# Mutating a minibinder against the ascorbate-specific PTS EIIA component

A histidine on a loop, its ring able both to pack and to form hydrogen bonds, marks this site on the ascorbate-specific PTS system EIIA component from Bacillota. The binder is a helical protein of 65 residues. All structures and binding effects described here come from computation, not from laboratory measurement.

Target sequence: MDEFILMKNFQIDANEIDWHKATKKAITPLIENGFVKVEYEEAIMENLKRAGSKFIISPYIILPHARPEQGVNKNAISVLLLKHSVYYENSREPIRLIVVLASTDSVSHLVMLKKVAEILNKENNVSDILESETIRELYEKFA

Starting binder sequence: SLLEYFKNKKNREEFLAIQDKIVDENFAEIIRQSKGYDEDIWDKALGIIIVKLAFDRLREEAARQ

Predicted complex (target, then binder):
């Protein structure tokens, strides 16, 4: 599997924005860099509207994704760190880290999911991620 | 309690080793069974990750006490 964690798909946002704008912002690098089609964004937004809390994997952390046939060209993640919490539909959980998962097939999805979990499992890494001040610092927590 | 159990460093290390093995074995089995998109399999994998992260945080919390 080619490298799917790329710094160009990492962002930090310091503004107060709602979950809809935050999620679209998180997906935008994947569209602009050719990893997904616009219809993948539509699929993710529909999934989050219907069952957003399903994608919350840990306090502060949401992992939006949809099916590969819904517009994935190439395996990638994007990461958006929010300095202000957002709240997804039907959830009281504050979210500050949006990790969008785009996988071309089921095996890749499972491998990428396990890798993200391993990164988040490193001692104090979630706390360090949430305190990142630059994209370089944020990216280095995932490398 | 699990929190009390995890205050001991040896207990944390032993639990993590067992947890890592179980996670690896479950993912290997899920990958072996995978033939394309299957919402139930993807939901199962996500559930395994959620539980893993919950135990990871509990161990971290205990280590600070």
């Amino acid at each position: 599997m080619d490298e799917f964690i790329l710094m160009k798909n990492f962002q930090i946002d310091a503004n107060e924005i709602d979950w809809h704008k935050a999620t679209k912002k998180a997906i935008t690098p994947l569209i602009e860099n050719g990893f997904v089609k616009v219809e993948y964004e539509e699929a993710i937004m529909e999934n989050l509207k219907r069952a957003g809390s399903k994608f919350i994997i840990s306090p502060y952390i949401i992992l939006p994704h949809a099916r590969p046939e819904q517009g994935v060209n190439k395996n990638a993640i994007s990461v958006l760190l929010l300095k202000h919490s957002v709240y997804y539909e039907n959830s009281r959980e504050p979210i500050r880290l949006i990790v969008v998962l785009a996988s071309t097939d089921s095996v890749s999805h499972l491998v990428m999911l396990k890798k993200v979990a391993e990164i988040l499992n490193k001692e104090n890494n979630v706390s360090d991620i949430l305190e990142s001040e630059t994209i370089r610092e944020l990216y280095e927590k995932f490398a | 309690s699990l929190l009390e159990y995890f205050k001991n460093k040896k207990n944390r290390e032993e639990f993590l080793a067992i947890q890592d093995k179980i996670v690896d074995e479950n993912f290997a089995e899920i990958i072996r069974q995978s033939k394309g998109y299957d919402e139930d399999i993807w939901d199962k994998a996500l559930g395994i990750i959620i539980v893993k992260l919950a135990f990871d945080r509990l161990r971290e919390e205990a280590a600070r006490q």

Each mutant is made from the best design so far, called the template, and compared with it.

## 1. What does p.Val23Asp/p.Gly36Gln do?

Computed binding goes down. The binder trades a hydrophobic side chain in helix 2 for a charge and loses a flexible loop glycine. Either mutation might strain the fold, but neither the start nor this mutant can be placed reliably on the target, so contacts offer no explanation.

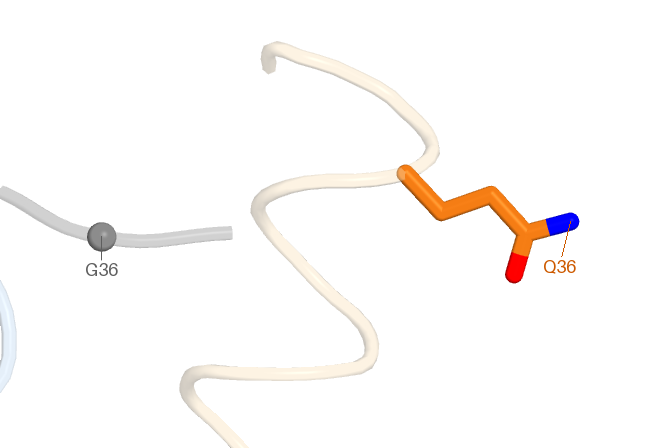
Close-up of p.Gly36Gln with the old binder laid onto the new pose, the old side chain gray and the new orange; target residues, blue elsewhere, are too distant to draw. In every panel, a dashed line is a polar contact in that particular model; the discussion ignores those that don't recur across predictions.

## 2. How does p.Trp42His/p.Arg57Trp fare?

This mutant is predicted to bind worse. In binder helix 3, one aromatic ring becomes smaller and more polar, while a bulky ring replaces a positive charge. The binding geometry remains uncertain, and the two effects cannot be separated.

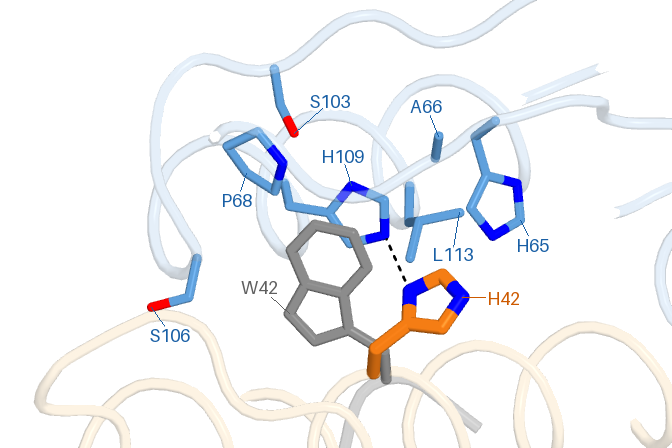
The p.Trp42His mutation, with target residues including His65, Pro68, Ser106 and His109.

## 3. What follows from p.Glu39Met/p.Arg64Trp?

Predicted binding is weaker. Charged residues at opposite ends of binder helix 3 become hydrophobic. Such side chains generally help only when buried, and there is no dependable model of the complex to show whether these are.

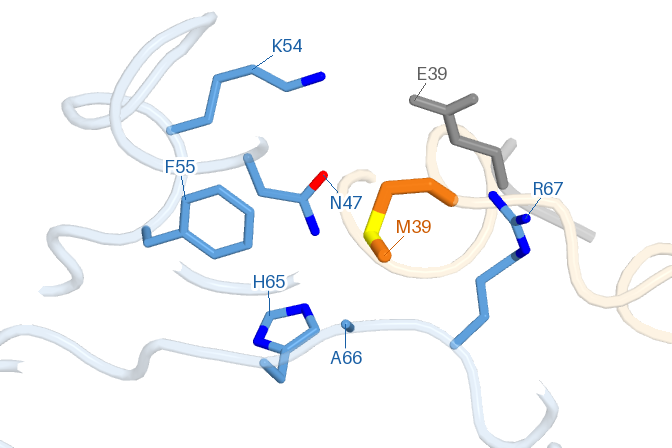
The p.Glu39Met mutation, with target residues including Lys54, Phe55, His65 and Arg67.

## 4. What about p.Glu39Tyr alone?

Computed binding drops. Here the loss belongs to a single swap, acid to aromatic, near the start of binder helix 3. The negative charge may be useful, although no trustworthy contacts are available to confirm it.

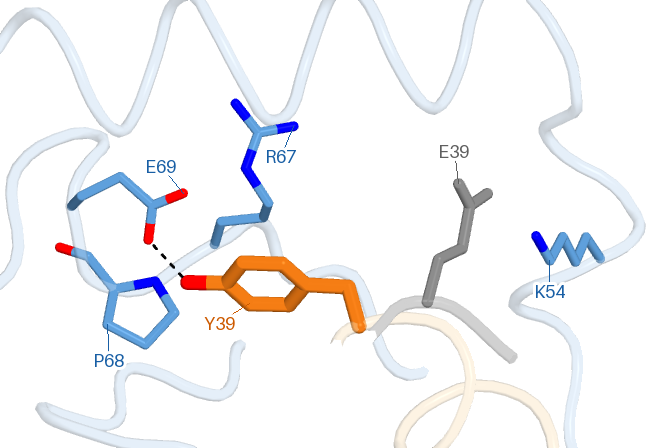
The p.Glu39Tyr mutation beside target Lys54, Arg67, Pro68 and Glu69.

## 5. How does p.Ile50Met compare?

It is predicted to bind worse than the template. This position in binder helix 3 stays hydrophobic, but a branched side chain becomes longer and more flexible. Shape may therefore matter, though the placement on the target is unresolved.

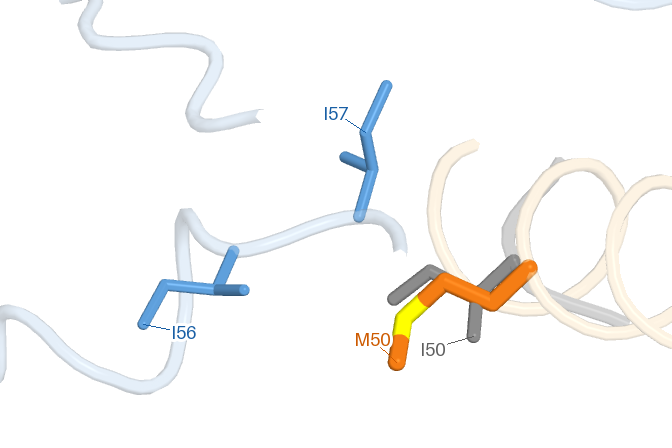
The p.Ile50Met mutation beside target Ile56 and Ile57.

## 6. What happens with p.Phe27Ala/p.Glu39Ser?

Predicted binding weakens. The binder loses a large ring from helix 2 and a negative charge from helix 3. Smaller side chains offer less to interact with, but without a settled complex neither loss can be singled out.

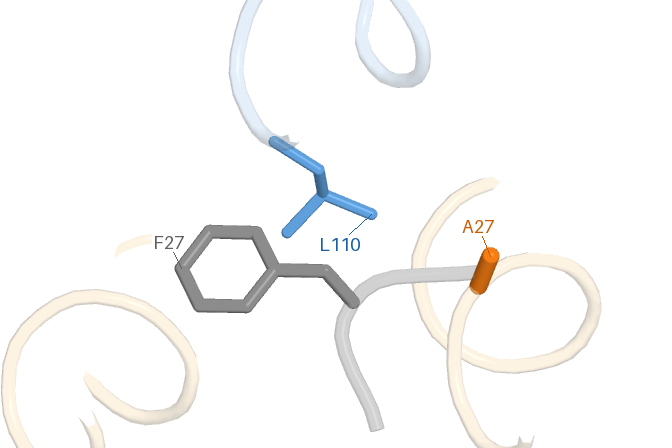
The p.Phe27Ala mutation near target Leu110, with the old binder laid onto the new pose.

## 7. What is the effect of p.Asp24Ile/p.Tyr37Gln?

Computed binding falls. An acid in binder helix 2 turns hydrophobic, and the following loop exchanges an aromatic ring for an amide. Neither design docks convincingly, so the cause stays open.

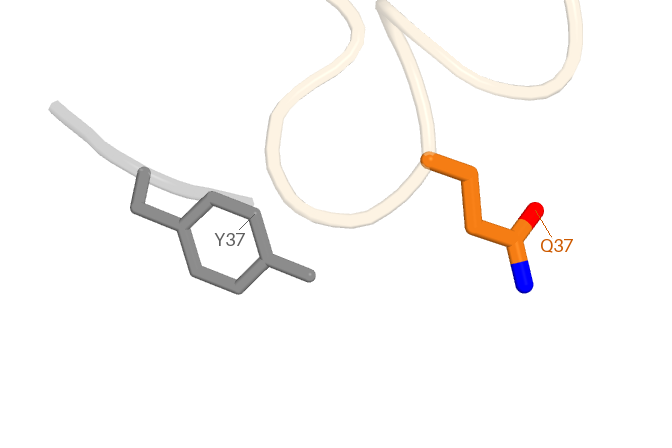
The p.Tyr37Gln mutation, with the old binder laid onto the new pose and no target residue near enough to draw.

## 8. Where does p.Ile30Glu lead?

It leads to weaker predicted binding. A charge replaces a hydrophobic residue in binder helix 2, which would be costly if the position has to be buried. That is an inference from chemistry, since the contacts are uncertain.

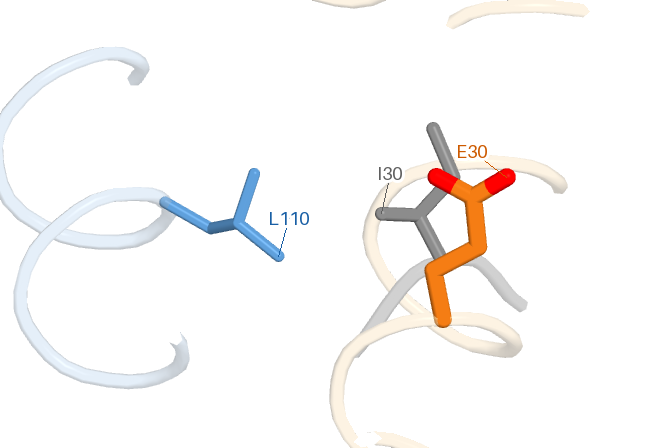
The p.Ile30Glu mutation beside target Leu110.

## 9. What does p.Arg57Asp change?

The mutant is predicted to bind worse, so the start remains the template. In binder helix 3, a long positive side chain gives way to a short negative one less suited to helices. Charge, reach or helix stability could be responsible, and the modelled complex is too uncertain to decide.

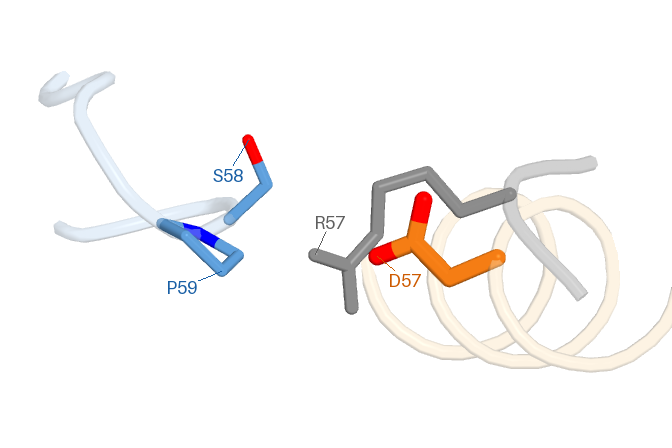
The p.Arg57Asp mutation beside target Ser58 and Pro59.

## 10. How does p.Leu46Glu/p.Arg64Phe turn out?

Computed binding goes down. Binder helix 3 takes on an acid in place of a leucine and an aromatic ring near its end. Losing the leucine may remove useful nonpolar surface, but there is no reliable geometry to test this.

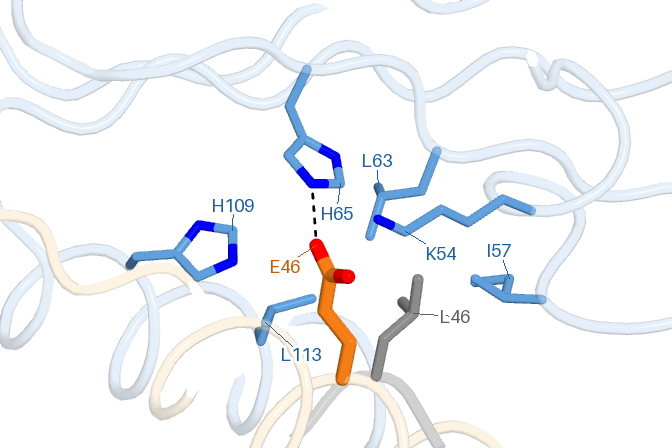
The p.Leu46Glu mutation, with target residues including Lys54, Ile57, His65 and Leu113.

## 11. What comes of p.Asp56Gln?

Predicted binding is far stronger, and this mutant becomes the template. The binder now takes a well-defined position on the target, with Gln56 in helix 3 resting against target Asn121.

Glutamine is neutral, reaches farther than aspartate and favors helices more. Removing a negative charge in the neighborhood of target Glu123 may also help. These are plausible contributions, since the contact with Asn121 hardly explains so large a gain alone.

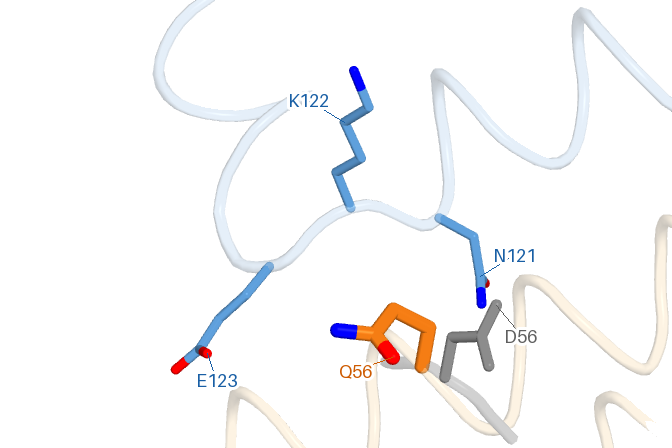
The p.Asp56Gln mutation beside target Asn121, Lys122 and Glu123.

## 12. What does p.Ile49Trp/p.Leu53Met do?

Computed binding goes down sharply, and the template is kept. In the template's helix 3, Ile49 nestles against target Ile57, Leu113 and Ala117, while binder Leu53 meets target Ile57, Ser58, Leu120 and Asn121. The mutant no longer has a clear placement.

This largely nonpolar patch seems to suit compact, branched side chains. Tryptophan may be too bulky or methionine may fit less snugly, but the pair does not reveal which matters more.

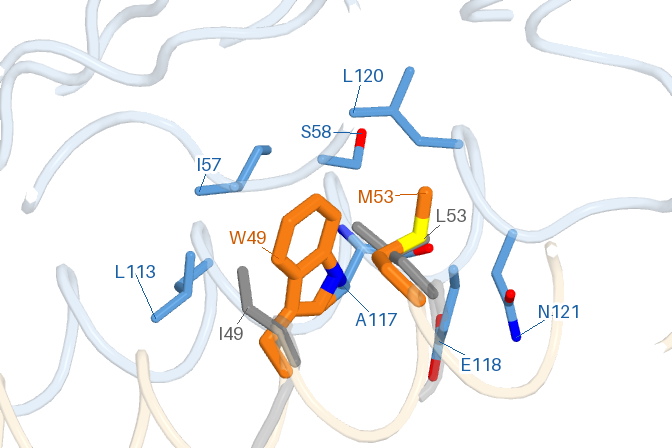
The p.Ile49Trp/p.Leu53Met mutations, with target residues including Ile57, Leu113, Ala117 and Leu120.

## 13. How does p.Leu16Lys/p.Trp42Asp fare?

This mutant is predicted to bind better, and both mutations join Gln56 in the new template. Position 16, in binder helix 2, only grazes target Asn121 as either leucine or lysine.

In helix 3, Trp42 lies against target His65, Arg67, Pro68, Ser106 and His109, with a hydrogen bond to Ser106. Its replacement, Asp42, still touches His65, hydrogen bonds to both His65 and His109, and forms a salt bridge with target Lys54.

Packing also shifts elsewhere. Binder Tyr37 gains contact with target Pro68 and His109, and binder Ile41 with target Leu110. Binder Phe27, Leu46 and Leu53 lose touch with target Leu113, Ile57 and Ser58, respectively. A small acid plausibly complements the histidines and lysine while leaving room for Tyr37, but a contribution from Lys16 cannot be excluded.

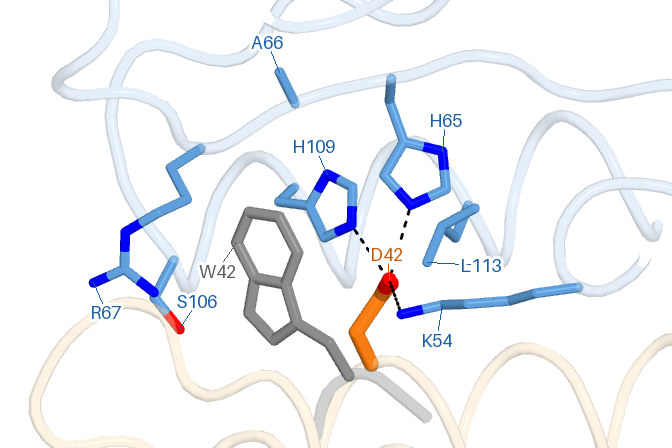
The p.Trp42Asp mutation, with target residues including Lys54, His65, Ser106 and His109.

## 14. What happens with p.Asp43Arg/p.Gln56Asn?

Predicted binding is much weaker, so neither helix 3 mutation is kept. Binder Asp43 forms a salt bridge with target Lys54, whereas Arg43 finds no lasting partner. Binder Asp42 also loses its bridge to that lysine, and binder Leu46 leaves Lys54 and gains contact with target Leu113.

Binder Asn56 still touches target Asn121, but the hydrogen bond from binder Arg57 to target Ser58 disappears. A positive charge facing the lysine probably disrupts the acidic cluster, though the shorter side chain at 56 may share the blame.

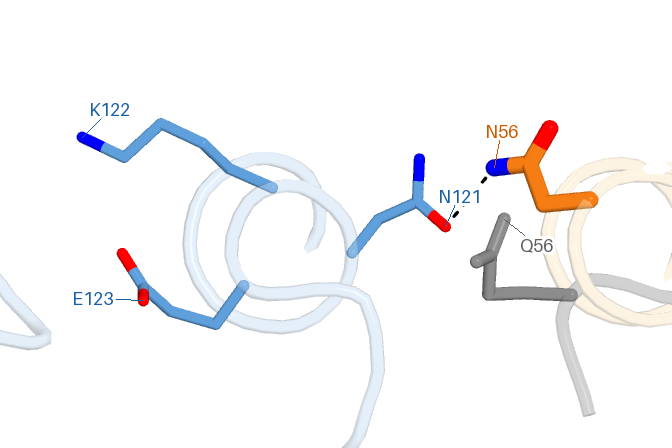
The p.Gln56Asn mutation beside target Asn121, Lys122 and Glu123.

## 15. What about p.Tyr37Gln alone?

Computed binding goes down, and the template stands. From the binder loop, Tyr37 leans on target Arg67, Pro68 and His109, while Gln37 merely brushes Arg67 and Ser106. The broad ring appears to supply packing that a slender amide cannot. This may also bear on mutant 7, which carries the same mutation in another background.

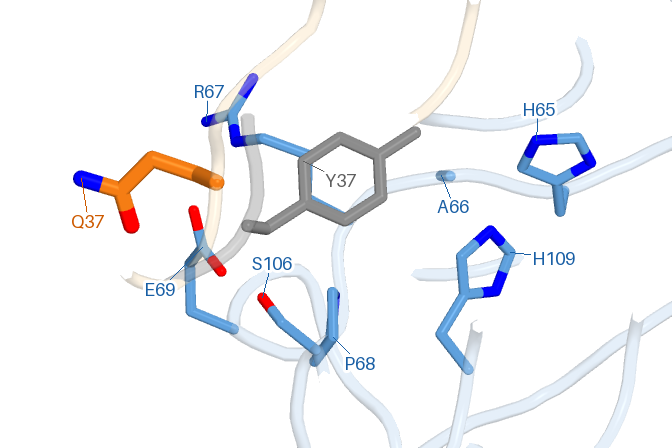
The p.Tyr37Gln mutation, with target residues including Arg67, Pro68, Ser106 and His109.

## 16. What is the effect of p.Phe27Arg/p.Glu39Tyr?

The mutant is predicted to bind far worse and is set aside. In the template, Phe27 of helix 2 covers target Leu110 and Lys114, and Glu39 of helix 3 forms salt bridges with target Arg50 and Lys54. With both replaced, the binder cannot be positioned reliably.

Arginine would bring a positive charge beside Lys114, and tyrosine cannot replace the salt bridges. Either could hurt. Mutants 3, 4 and 6 also lose Glu39 and have weaker predicted binding, consistent with a preference for an acid there.

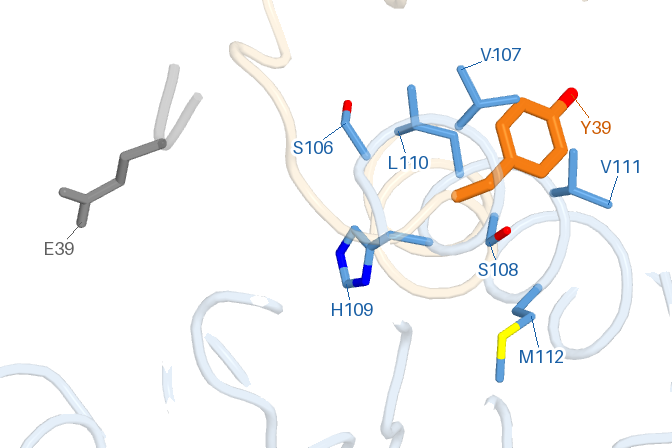
The p.Glu39Tyr mutation, with the mutant laid onto the earlier design's pose and target residues including Ser106, Val107, His109 and Leu110.

## Which design comes out best?

Mutant 13 has the strongest predicted binding, far above that of the start, and a confidently modelled interface. It carries p.Leu16Lys/p.Trp42Asp/p.Asp56Gln.

Final binder sequence: SLLEYFKNKKNREEFKAIQDKIVDENFAEIIRQSKGYDEDIDDKALGIIIVKLAFQRLREEAARQ

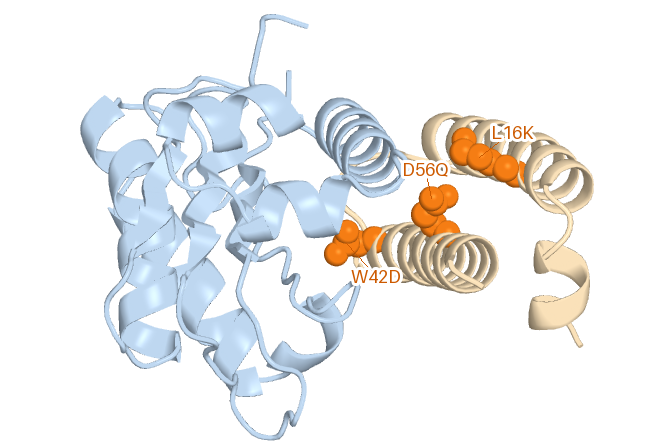
The whole final complex, with the target pale blue, the binder pale orange and the side chains that differ from the start as orange spheres.

## What does this target want from a binder?

The predictions favor acids at the beginning of binder helix 3. Glu39, Asp42 and Asp43 all pair with target Lys54, with Glu39 also reaching target Arg50 and Asp42 hydrogen bonding to target His65 and His109.

Farther along, they favor branched hydrophobic residues at binder positions 49, 50 and 53, around target Ile57, and a neutral glutamine at 56 against target Asn121. Binder Arg57 adds a hydrogen bond to target Ser58. From helix 2, nonpolar Phe27, Ile30 and Ile31 gather around target Leu110, while the loop's aromatic Tyr37 covers target Arg67, Pro68 and His109.

The predictions argue against aspartate at binder position 56 or 57, glutamate at 30, methionine at 50, glutamine at 37 and losing the acid at 39. On the less direct evidence of paired mutations, they also discourage a positive charge at 27 or 43 and extra bulk at 49.